# Reshaping a nanobody interface on a streptococcal enzyme

The surface this nanobody covers is built around a helix that mixes nonpolar side chains with acidic ones, bordered by strands, loops and part of a second helix. It belongs to a portion of the bifunctional *Streptococcus* enzyme N-acetylglucosamine-1-phosphate uridyltransferase / glucosamine-1-phosphate N-acetyltransferase. All structures here are predicted, and every verdict on binding is computed from them rather than measured.

Target sequence: MSNYAIILAAGKGTRMKSDLPKVLHKVAGISMLEHVFRSVGAIQPEKTVTVVGHKAELVEEVLAGQTEFVTQSEQLGTGHAVMMTEPILEGLSGHTLVIAGDTPLITGESLKNLIDFHINHKKCGYYLDC

Starting nanobody: QVQLVESGGGLVQAGGSLRLSCAASGLTSRINAYGWFRQAPGKEREFVAAINRRGSTLYADSVKGRFTISRDNSKNTQYLQMNSLKPEDTAVYYCAAVTRAPGSRYGVYIYWGQGTQVTVSS

This is the structural model for those sequences.
């Protein structure tokens, strides 16, 4: 069974007046987005889609060549973002993990455990699966 | 290149039911998923439900168990069955569809309907 990932990176960050998206702020020397992308690698996704919006080109530079991108033109929440990825992920079988790009403390081990728990309990959460 | 027209909105008492329809026209074979969003006065538009070509669905937590999205591909129409309606469900409901957009940088478009008013009285 294949794994897929959706990384949510479209937001500005609440209350920020900066031109830099929140996901590009650094923790321990690399951006939050880069931490998340590295952790997602632990589930060995066949395809990763990064949802961009505010300052999309800055986000793209960080992950260029490593993920597909889709644009979320308005900040209408996770459901909207997942819906925007459907044309990319349609027809693919497996489990899709949805994760925010500003969660740098999430580890690859935690994501593997989440996927393994989901599989062992035969649950199909909405991650464009099944 | 896709047009969406909602119908079925109206006034209903709390606890009642209403069924919204959204008819798609134009390049409908390119539609990968349909969705519903809503916008209450003074609030941002929010996600309600989505359905893909295979019938897999996604719901906002606030409507799970009360609302059901469905689609009829032969009629290029999607539906939102809304049961156990509450005054908090009062909003303009918008139909949405996403398509692949060949030639664009990111390759995806979203199309919106005009909206239909749903008013739930207490």
């Amino acid at each position: 069974m294949s794994n897929y990932a959706i990384i949510l990176a479209a937001g500005k960050g609440t209350r920020m007046k900066s031109d830099l998206p929140k996901v590009l702020h650094k923790v321990a020397g690399i951006s939050m987005l880069e931490h998340v992308f590295r952790s997602v690698g632990a589930i060995q996704p066949e395809k990763t889609v990064t949802v961009v919006g505010h300052k999309a080109e800055l986000v793209e530079e960080v992950l260029a060549g490593q993920t597909e991108f889709v644009t979320q033109s308005e900040q209408l929440g996770t459901g909207h973002a997942v819906m925007m990825t459907e044309p990319i992920l349609e027809g693919l079988s497996g489990h899709t993990l949805v994760i925010a790009g500003d969660t740098p403390l999430i580890t690859g081990e935690s994501l593997k455990n989440l996927i393994d728990f989901h599989i062992n309990h035969k649950k199909c959460g909405y991650y464009l699966d099944c | 290149q896709v047009q969406l027209v909602e119908s079925g909105g109206g006034l209903v008492q709390a606890g009642g039911s209403l069924r919204l329809s959204c008819a798609a026209s134009g390049l409908t074979s390119r539609i990968n998923a349909y969705g519903w969003f809503r916008q209450a006065p003074g609030k941002e538009r929010e996600f309600v439900a989505a359905i893909n070509r295979r019938g897999s669905t996604l719901y906002a937590d606030s409507v799970k168990g009360r609302f059901t999205i469905s689609r009829d591909n032969s009629k290029n129409t999607q539906y939102l069955q809304m049961n156990s309606l509450k005054p908090e469900d009062t909003a303009v409901y918008y139909c949405a569809a996403v398509t692949r957009a060949p030639g664009s940088r990111y390759g995806v478009y979203i199309y919106w309907g005009q909206g239909t008013q749903v008013t739930v009285s207490s």

Residues are numbered sequentially along each chain, not by an antibody scheme. In the starting model, the nanobody's three binding loops (CDR1, CDR2 and CDR3) and part of its framework lie over the target's helix from G79 to I88. CDR1 and CDR2 approach the target's E86 and E90, while CDR3 extends to E60 and the strand from F69 to T71. Each round alters the running best, which at first is the starting design.

## Round 1: A96R and Y106W

With A96R and Y106W, both in CDR3, predicted affinity falls sharply. Originally, A96 only grazes the target's M83, while Y106 hydrogen-bonds to E60 and rests against F69, V70 and T71. The variant cannot be placed reliably on the target, so its contacts are unknown. Arginine may crowd a nonpolar spot, and tryptophan lacks tyrosine's hydroxyl, but their effects cannot be separated. Both substitutions are discarded.

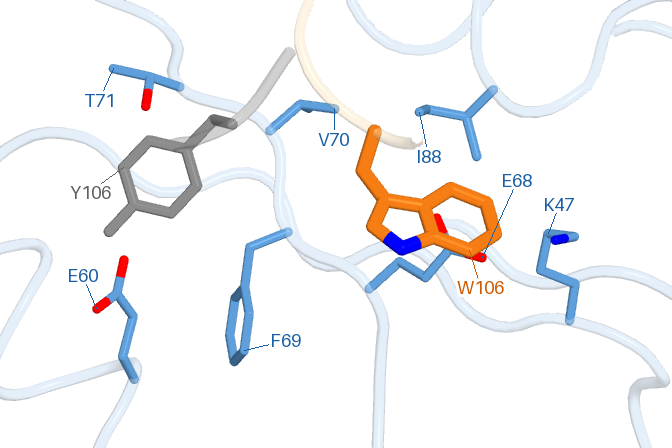
Y106W overlaid on the earlier pose near target E60, F69, V70 and T71, with the old side chain gray, the new one orange and target residues blue. Here and below, any dashes link polar atoms that lie close in one sampled model; the text follows the consensus of the predictions, so the two can differ.

## Round 2: G35M

G35M, in CDR1, makes predicted binding much weaker. The glycine makes only glancing contact with the target's M83, and the methionine variant has no dependable bound arrangement. A plausible inference is that the absence of a side chain leaves room for M83, so that even a nonpolar addition gets in the way. G35 stays.

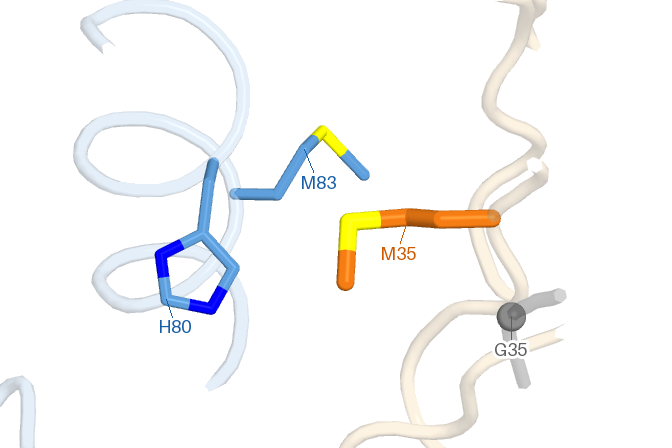
G35M beside target H80 and M83.

## Round 3: V98I and V108Y

The variant carrying V98I and V108Y in CDR3 is predicted to bind far more weakly. The two valines sit on a nonpolar stretch of the target helix, V98 against M83 and P87, and V108 against M84 and P87. With both enlarged, the model no longer settles on a pose. The fit may be too close for extra bulk, although either substitution could be responsible. The valines are retained.

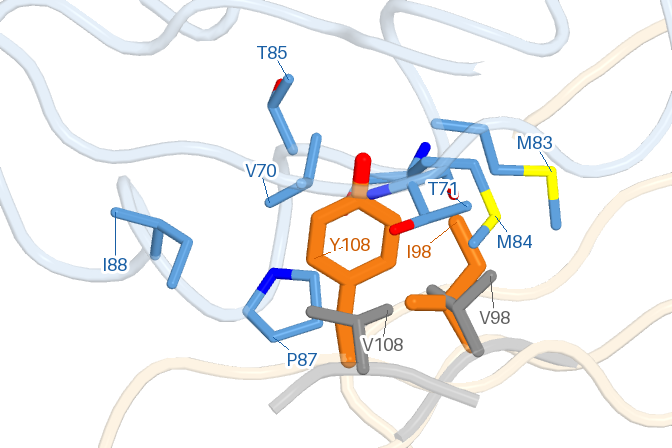
V98I and V108Y overlaid on the earlier pose, with target V70, M83, M84, P87 and I88.

## Round 4: L58A

After L58A in CDR2, predicted affinity is much lower. Leucine lies against the target's V82, whereas the position of the alanine variant on the target is uncertain. A lone methyl group probably cannot reach far enough to cover this nonpolar edge of the site. The running best is unchanged.

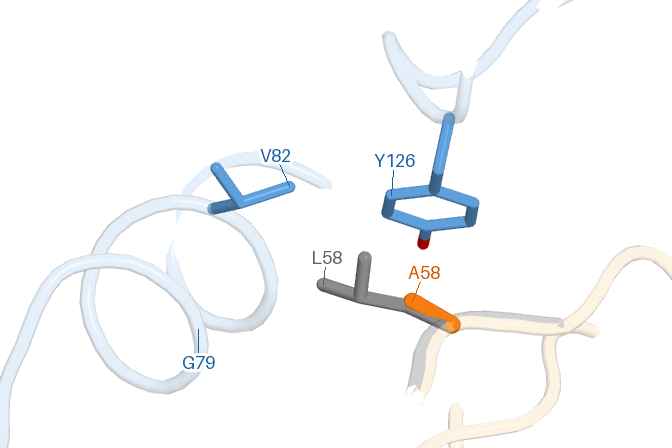
L58A overlaid on the earlier pose, near target G79, V82 and Y126.

## Round 5: Y34V

Y34V, in CDR1, is predicted to bind worse. The tyrosine scarcely meets the target's M83, yet replacing it leaves no trustworthy model of the complex. So small a contact does not explain the result; the ring may instead support the nanobody's own loops. Y34 is kept.

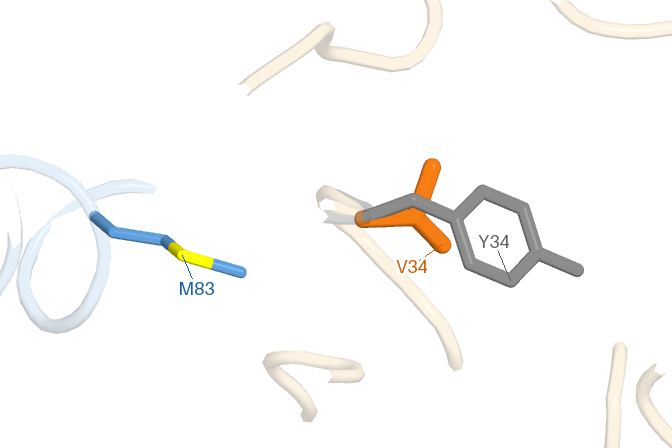
Y34V overlaid on the earlier pose, near target M83.

## Round 6: R105H

With R105H in CDR3, predicted affinity falls. Arginine forms a salt bridge with the target's E60, and the histidine variant finds no well-defined pose. Histidine is shorter and mostly uncharged at neutral pH, so it is unlikely to reproduce that bridge, though this need not be the cause of the decline. The substitution is dropped.

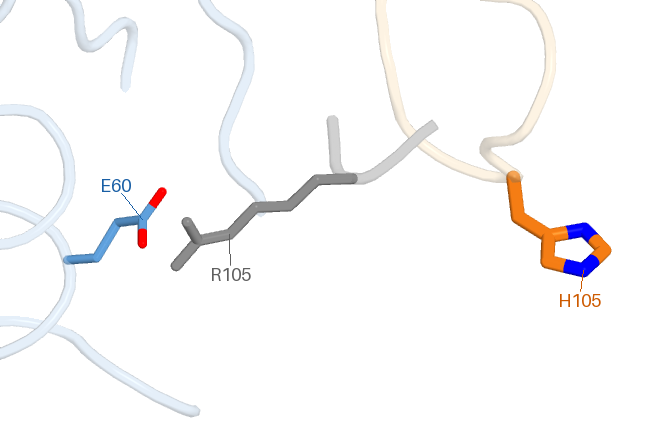
R105H overlaid on the earlier pose, near target E60.

## Round 7: Y34P and G35Y

Combining Y34P and G35Y in CDR1 leaves predicted binding far weaker. Both original residues just brush the target's M83, and the variant cannot be positioned with confidence. Proline restricts the backbone and removes its amide hydrogen, while tyrosine puts a large ring where there was no side chain. Either could do harm, since both positions have already fared poorly when changed alone. Neither substitution goes forward.

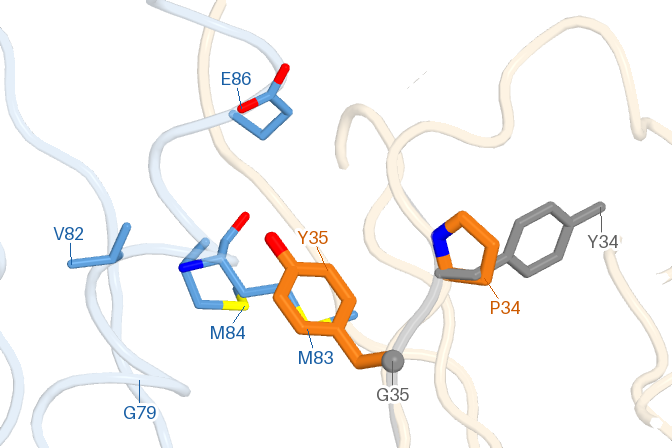
Y34P and G35Y overlaid on the earlier pose, with target G79, V82, M83, M84 and E86.

## Round 8: R105Y

R105Y, in CDR3, is predicted to bind much worse. Neutral tyrosine cannot replace arginine's salt bridge to the target's E60, and no reliable pose emerges. Histidine is also neutral but costs less, so charge is unlikely to be the whole story. An aromatic ring, particularly a large one, may suit this point in the loop poorly. R105 remains in place.

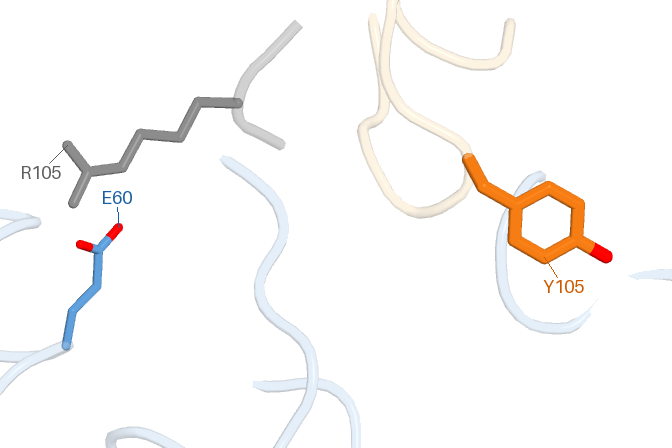
R105Y overlaid on the earlier pose, near target E60.

## Round 9: L58F

For L58F in CDR2, predicted affinity is lower. The ring gives up leucine's contact with the target's V82 and lies against G79, Y126 and L128 instead. Across the interface, the binder's Y106 loses its hydrogen bond to E60 and its contact with V70, which suggests that the bulkier residue unsettles the overall fit. Leucine, intermediate in size between alanine and phenylalanine, is retained.

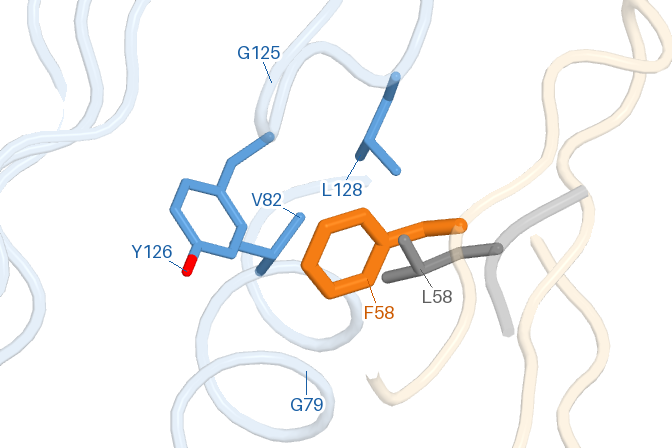
L58F among target G79, V82, Y126 and L128.

## Round 10: G35S and Y106N

When G35S in CDR1 is paired with Y106N in CDR3, predicted affinity falls steeply. The variant has no convincing placement. Serine adds a polar group near the target's M83, and asparagine removes the ring that covers F69, V70 and T71 while bonding to E60. Either change could account for the loss, and the starting design remains the running best.

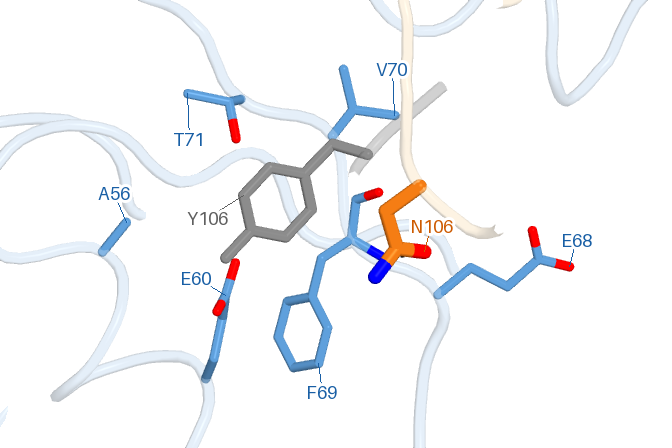
Y106N near target E60, F69, V70 and T71.

## Round 11: R53M

With R53M in CDR2, the nanobody is predicted to bind more weakly. Arginine lies along the target's E90 and forms a salt bridge to it. Methionine has no persistent contact with the target, and the nanobody adopts a different pose. A long side chain without the charge appears insufficient here, so the substitution is rejected.

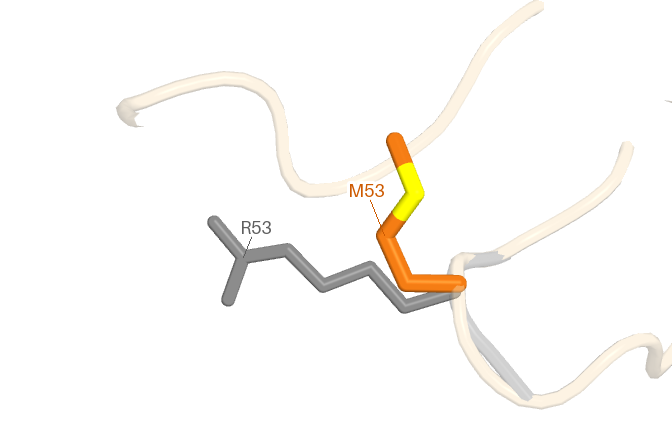
R53M with the old binder overlaid on the new pose, where no target residue is close enough to be drawn.

## Round 12: R53N

R53N, at the same CDR2 position, gives weaker predicted binding. Asparagine is polar but short and neutral; it holds no steady contact in place of the bridge to the target's E90, and the pose shifts. Since nonpolar and polar replacements both lose ground, arginine's positive charge probably helps to orient the nanobody. R53 stays.

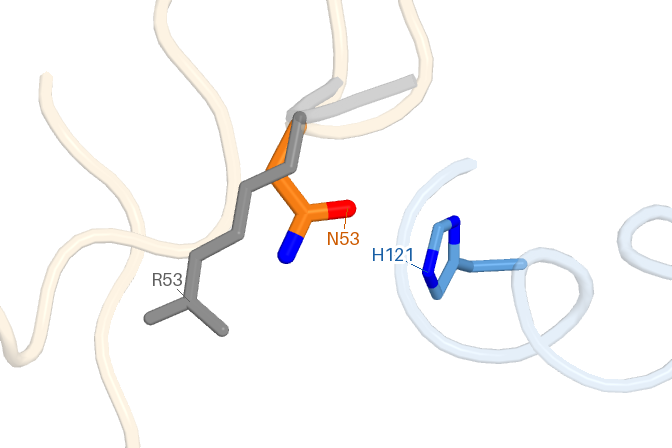
R53N with the old binder overlaid on the new pose, near target H121.

## Round 13: A50K

With A50K in CDR2, predicted affinity rises. Alanine touches only the target's M83. Lysine keeps that contact and reaches on to E86, forming a salt bridge. Its hydrocarbon stem and charged tip seem well matched to a place where a nonpolar residue adjoins an acid.

Elsewhere, the binder's L58 gains contact with the target's L128, and V108 with V70. N52 no longer nestles against E86, and both the R105 salt bridge and the Y106 hydrogen bond to E60 disappear, so those links are not indispensable. The A50K variant becomes the running best.

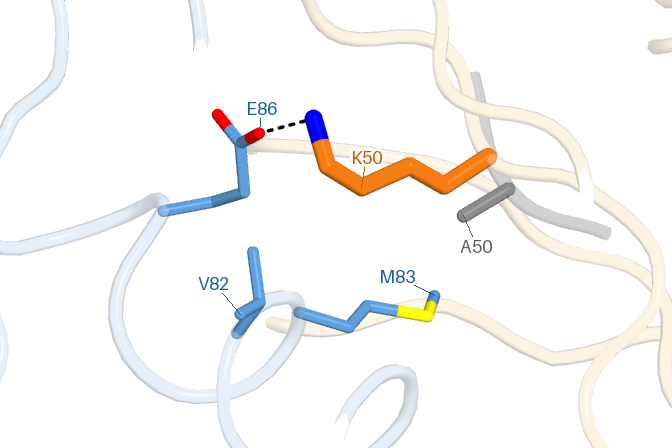
A50K with target V82, M83 and E86.

## Round 14: Y34W and K50W

Adding Y34W in CDR1 and K50W in CDR2 makes predicted affinity fall. W34, like the tyrosine, only skims the target's M83. W50 spreads over V82, M83 and E86 but cannot form lysine's salt bridge. The binder's N52 regains contact with E86 and Y106 with E60, while L58 leaves L128. The lost charge pair is a likely cause, although a contribution from W34 cannot be excluded. The running best keeps Y34 and K50.

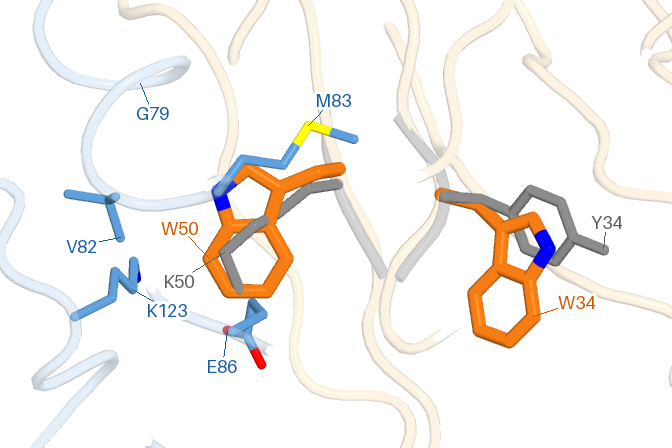
Y34W and K50W near target G79, V82, M83 and E86.

## Round 15: A33S

A33S, in CDR1, yields a much lower predicted affinity. Alanine rests against the target's E86, and serine makes a hydrogen bond to it instead. The binder's F37 also picks up L76 and L58 picks up V82, while W112 loses H80. These contacts do not readily explain so large a drop. Burying a hydroxyl beside an acid already engaged by K50 may cost more than the new bond returns. A33 is kept.

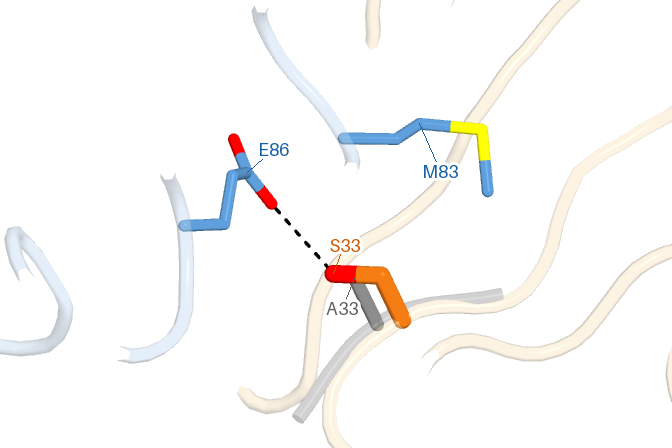
A33S beside target M83 and E86.

## Round 16: N32S

The CDR1 substitution N32S is predicted to bind more tightly. Asparagine touches the target's P87 and E90 and hydrogen-bonds to E90. Serine preserves the bond while sitting against E86 and P87. The binder's V98 now reaches M84, and the R105 salt bridge and Y106 hydrogen bond to E60 return, though R53 lies less closely along E90. The shorter side chain may let the nanobody seat better on the helix. N32S joins A50K in the running best.

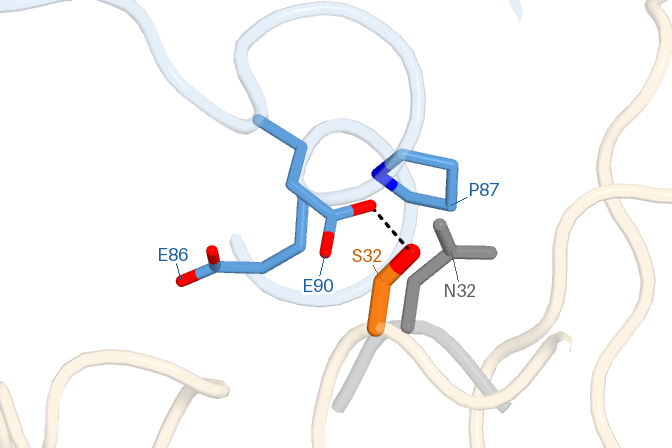
N32S with target E86, P87 and E90.

## Round 17: R105P and Y106H

With R105P and Y106H together in CDR3, predicted binding is stronger. Proline gives up the salt bridge to the target's E60 and only lightly touches T71. Histidine keeps the hydrogen bond to E60 and the contacts with F69 and V70, but no longer rests against E60 or T71. Elsewhere, the binder's F47 gains contact with M83, and S56 hydrogen-bonds to the backbone of D129.

This outcome shows that position 105 need not be charged. Proline may steady the loop in a way that histidine and tyrosine there do not, or the smaller ring at 106 may fit better. Neither substitution is tested alone, so the credit belongs to the pair, and both are carried forward.

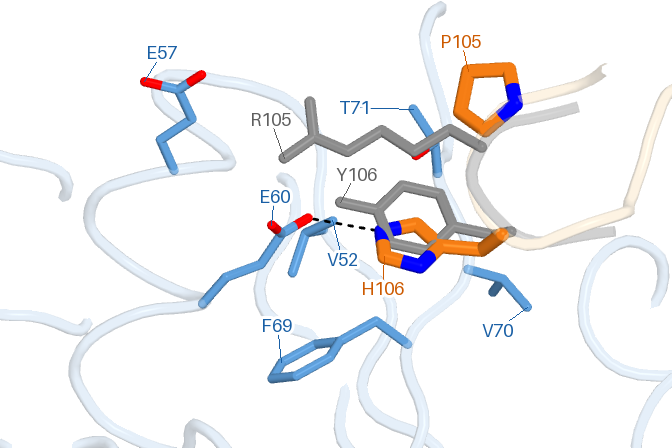
R105P and Y106H near target E60, F69, V70 and T71.

## The resulting design

The best design overall carries N32S, A50K, R105P and Y106H. Its interface is modelled with confidence, and its predicted affinity is far higher than that of the starting nanobody.

Final sequence: QVQLVESGGGLVQAGGSLRLSCAASGLTSRISAYGWFRQAPGKEREFVAKINRRGSTLYADSVKGRFTISRDNSKNTQYLQMNSLKPEDTAVYYCAAVTRAPGSPHGVYIYWGQGTQVTVSS

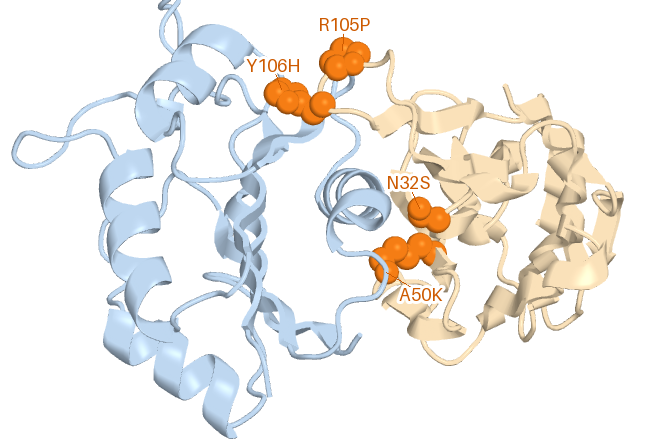
The final complex, with the target pale blue, the nanobody pale orange and the side chains that differ from the start shown as orange spheres.

## What this target wants from a binder

The predictions favor close nonpolar cover of the target's central helix. The binder's V98, V108 and I110 lie over the patch formed by M83, M84, P87 and I88, while framework residues F37, F47 and W112 cover L76, G79, H80 and M83. Of these binder residues, only the valines are varied, and enlarging both is unfavorable. At position 58, which finishes against the target's L128, leucine is preferred to a much smaller or an aromatic side chain.

Along the acidic edge, the models favor positive charges with enough reach: K50 for the target's E86 and R53 for E90, which the binder's R100 also bridges in the final model. A small hydrogen-bonding residue suits position 32, whereas position 33 does better with alanine than with serine. At the target's E60 and the neighboring strand, the favored combination is proline at 105 and a compact, hydrogen-bonding ring at 106.

The predictions argue against adding a side chain at G35, replacing Y34, neutralizing R53 or placing an aromatic ring at 105. They also caution against judging a substitution by a single interaction: here a new hydrogen bond accompanies a large fall in predicted affinity, and a lost salt bridge accompanies a rise.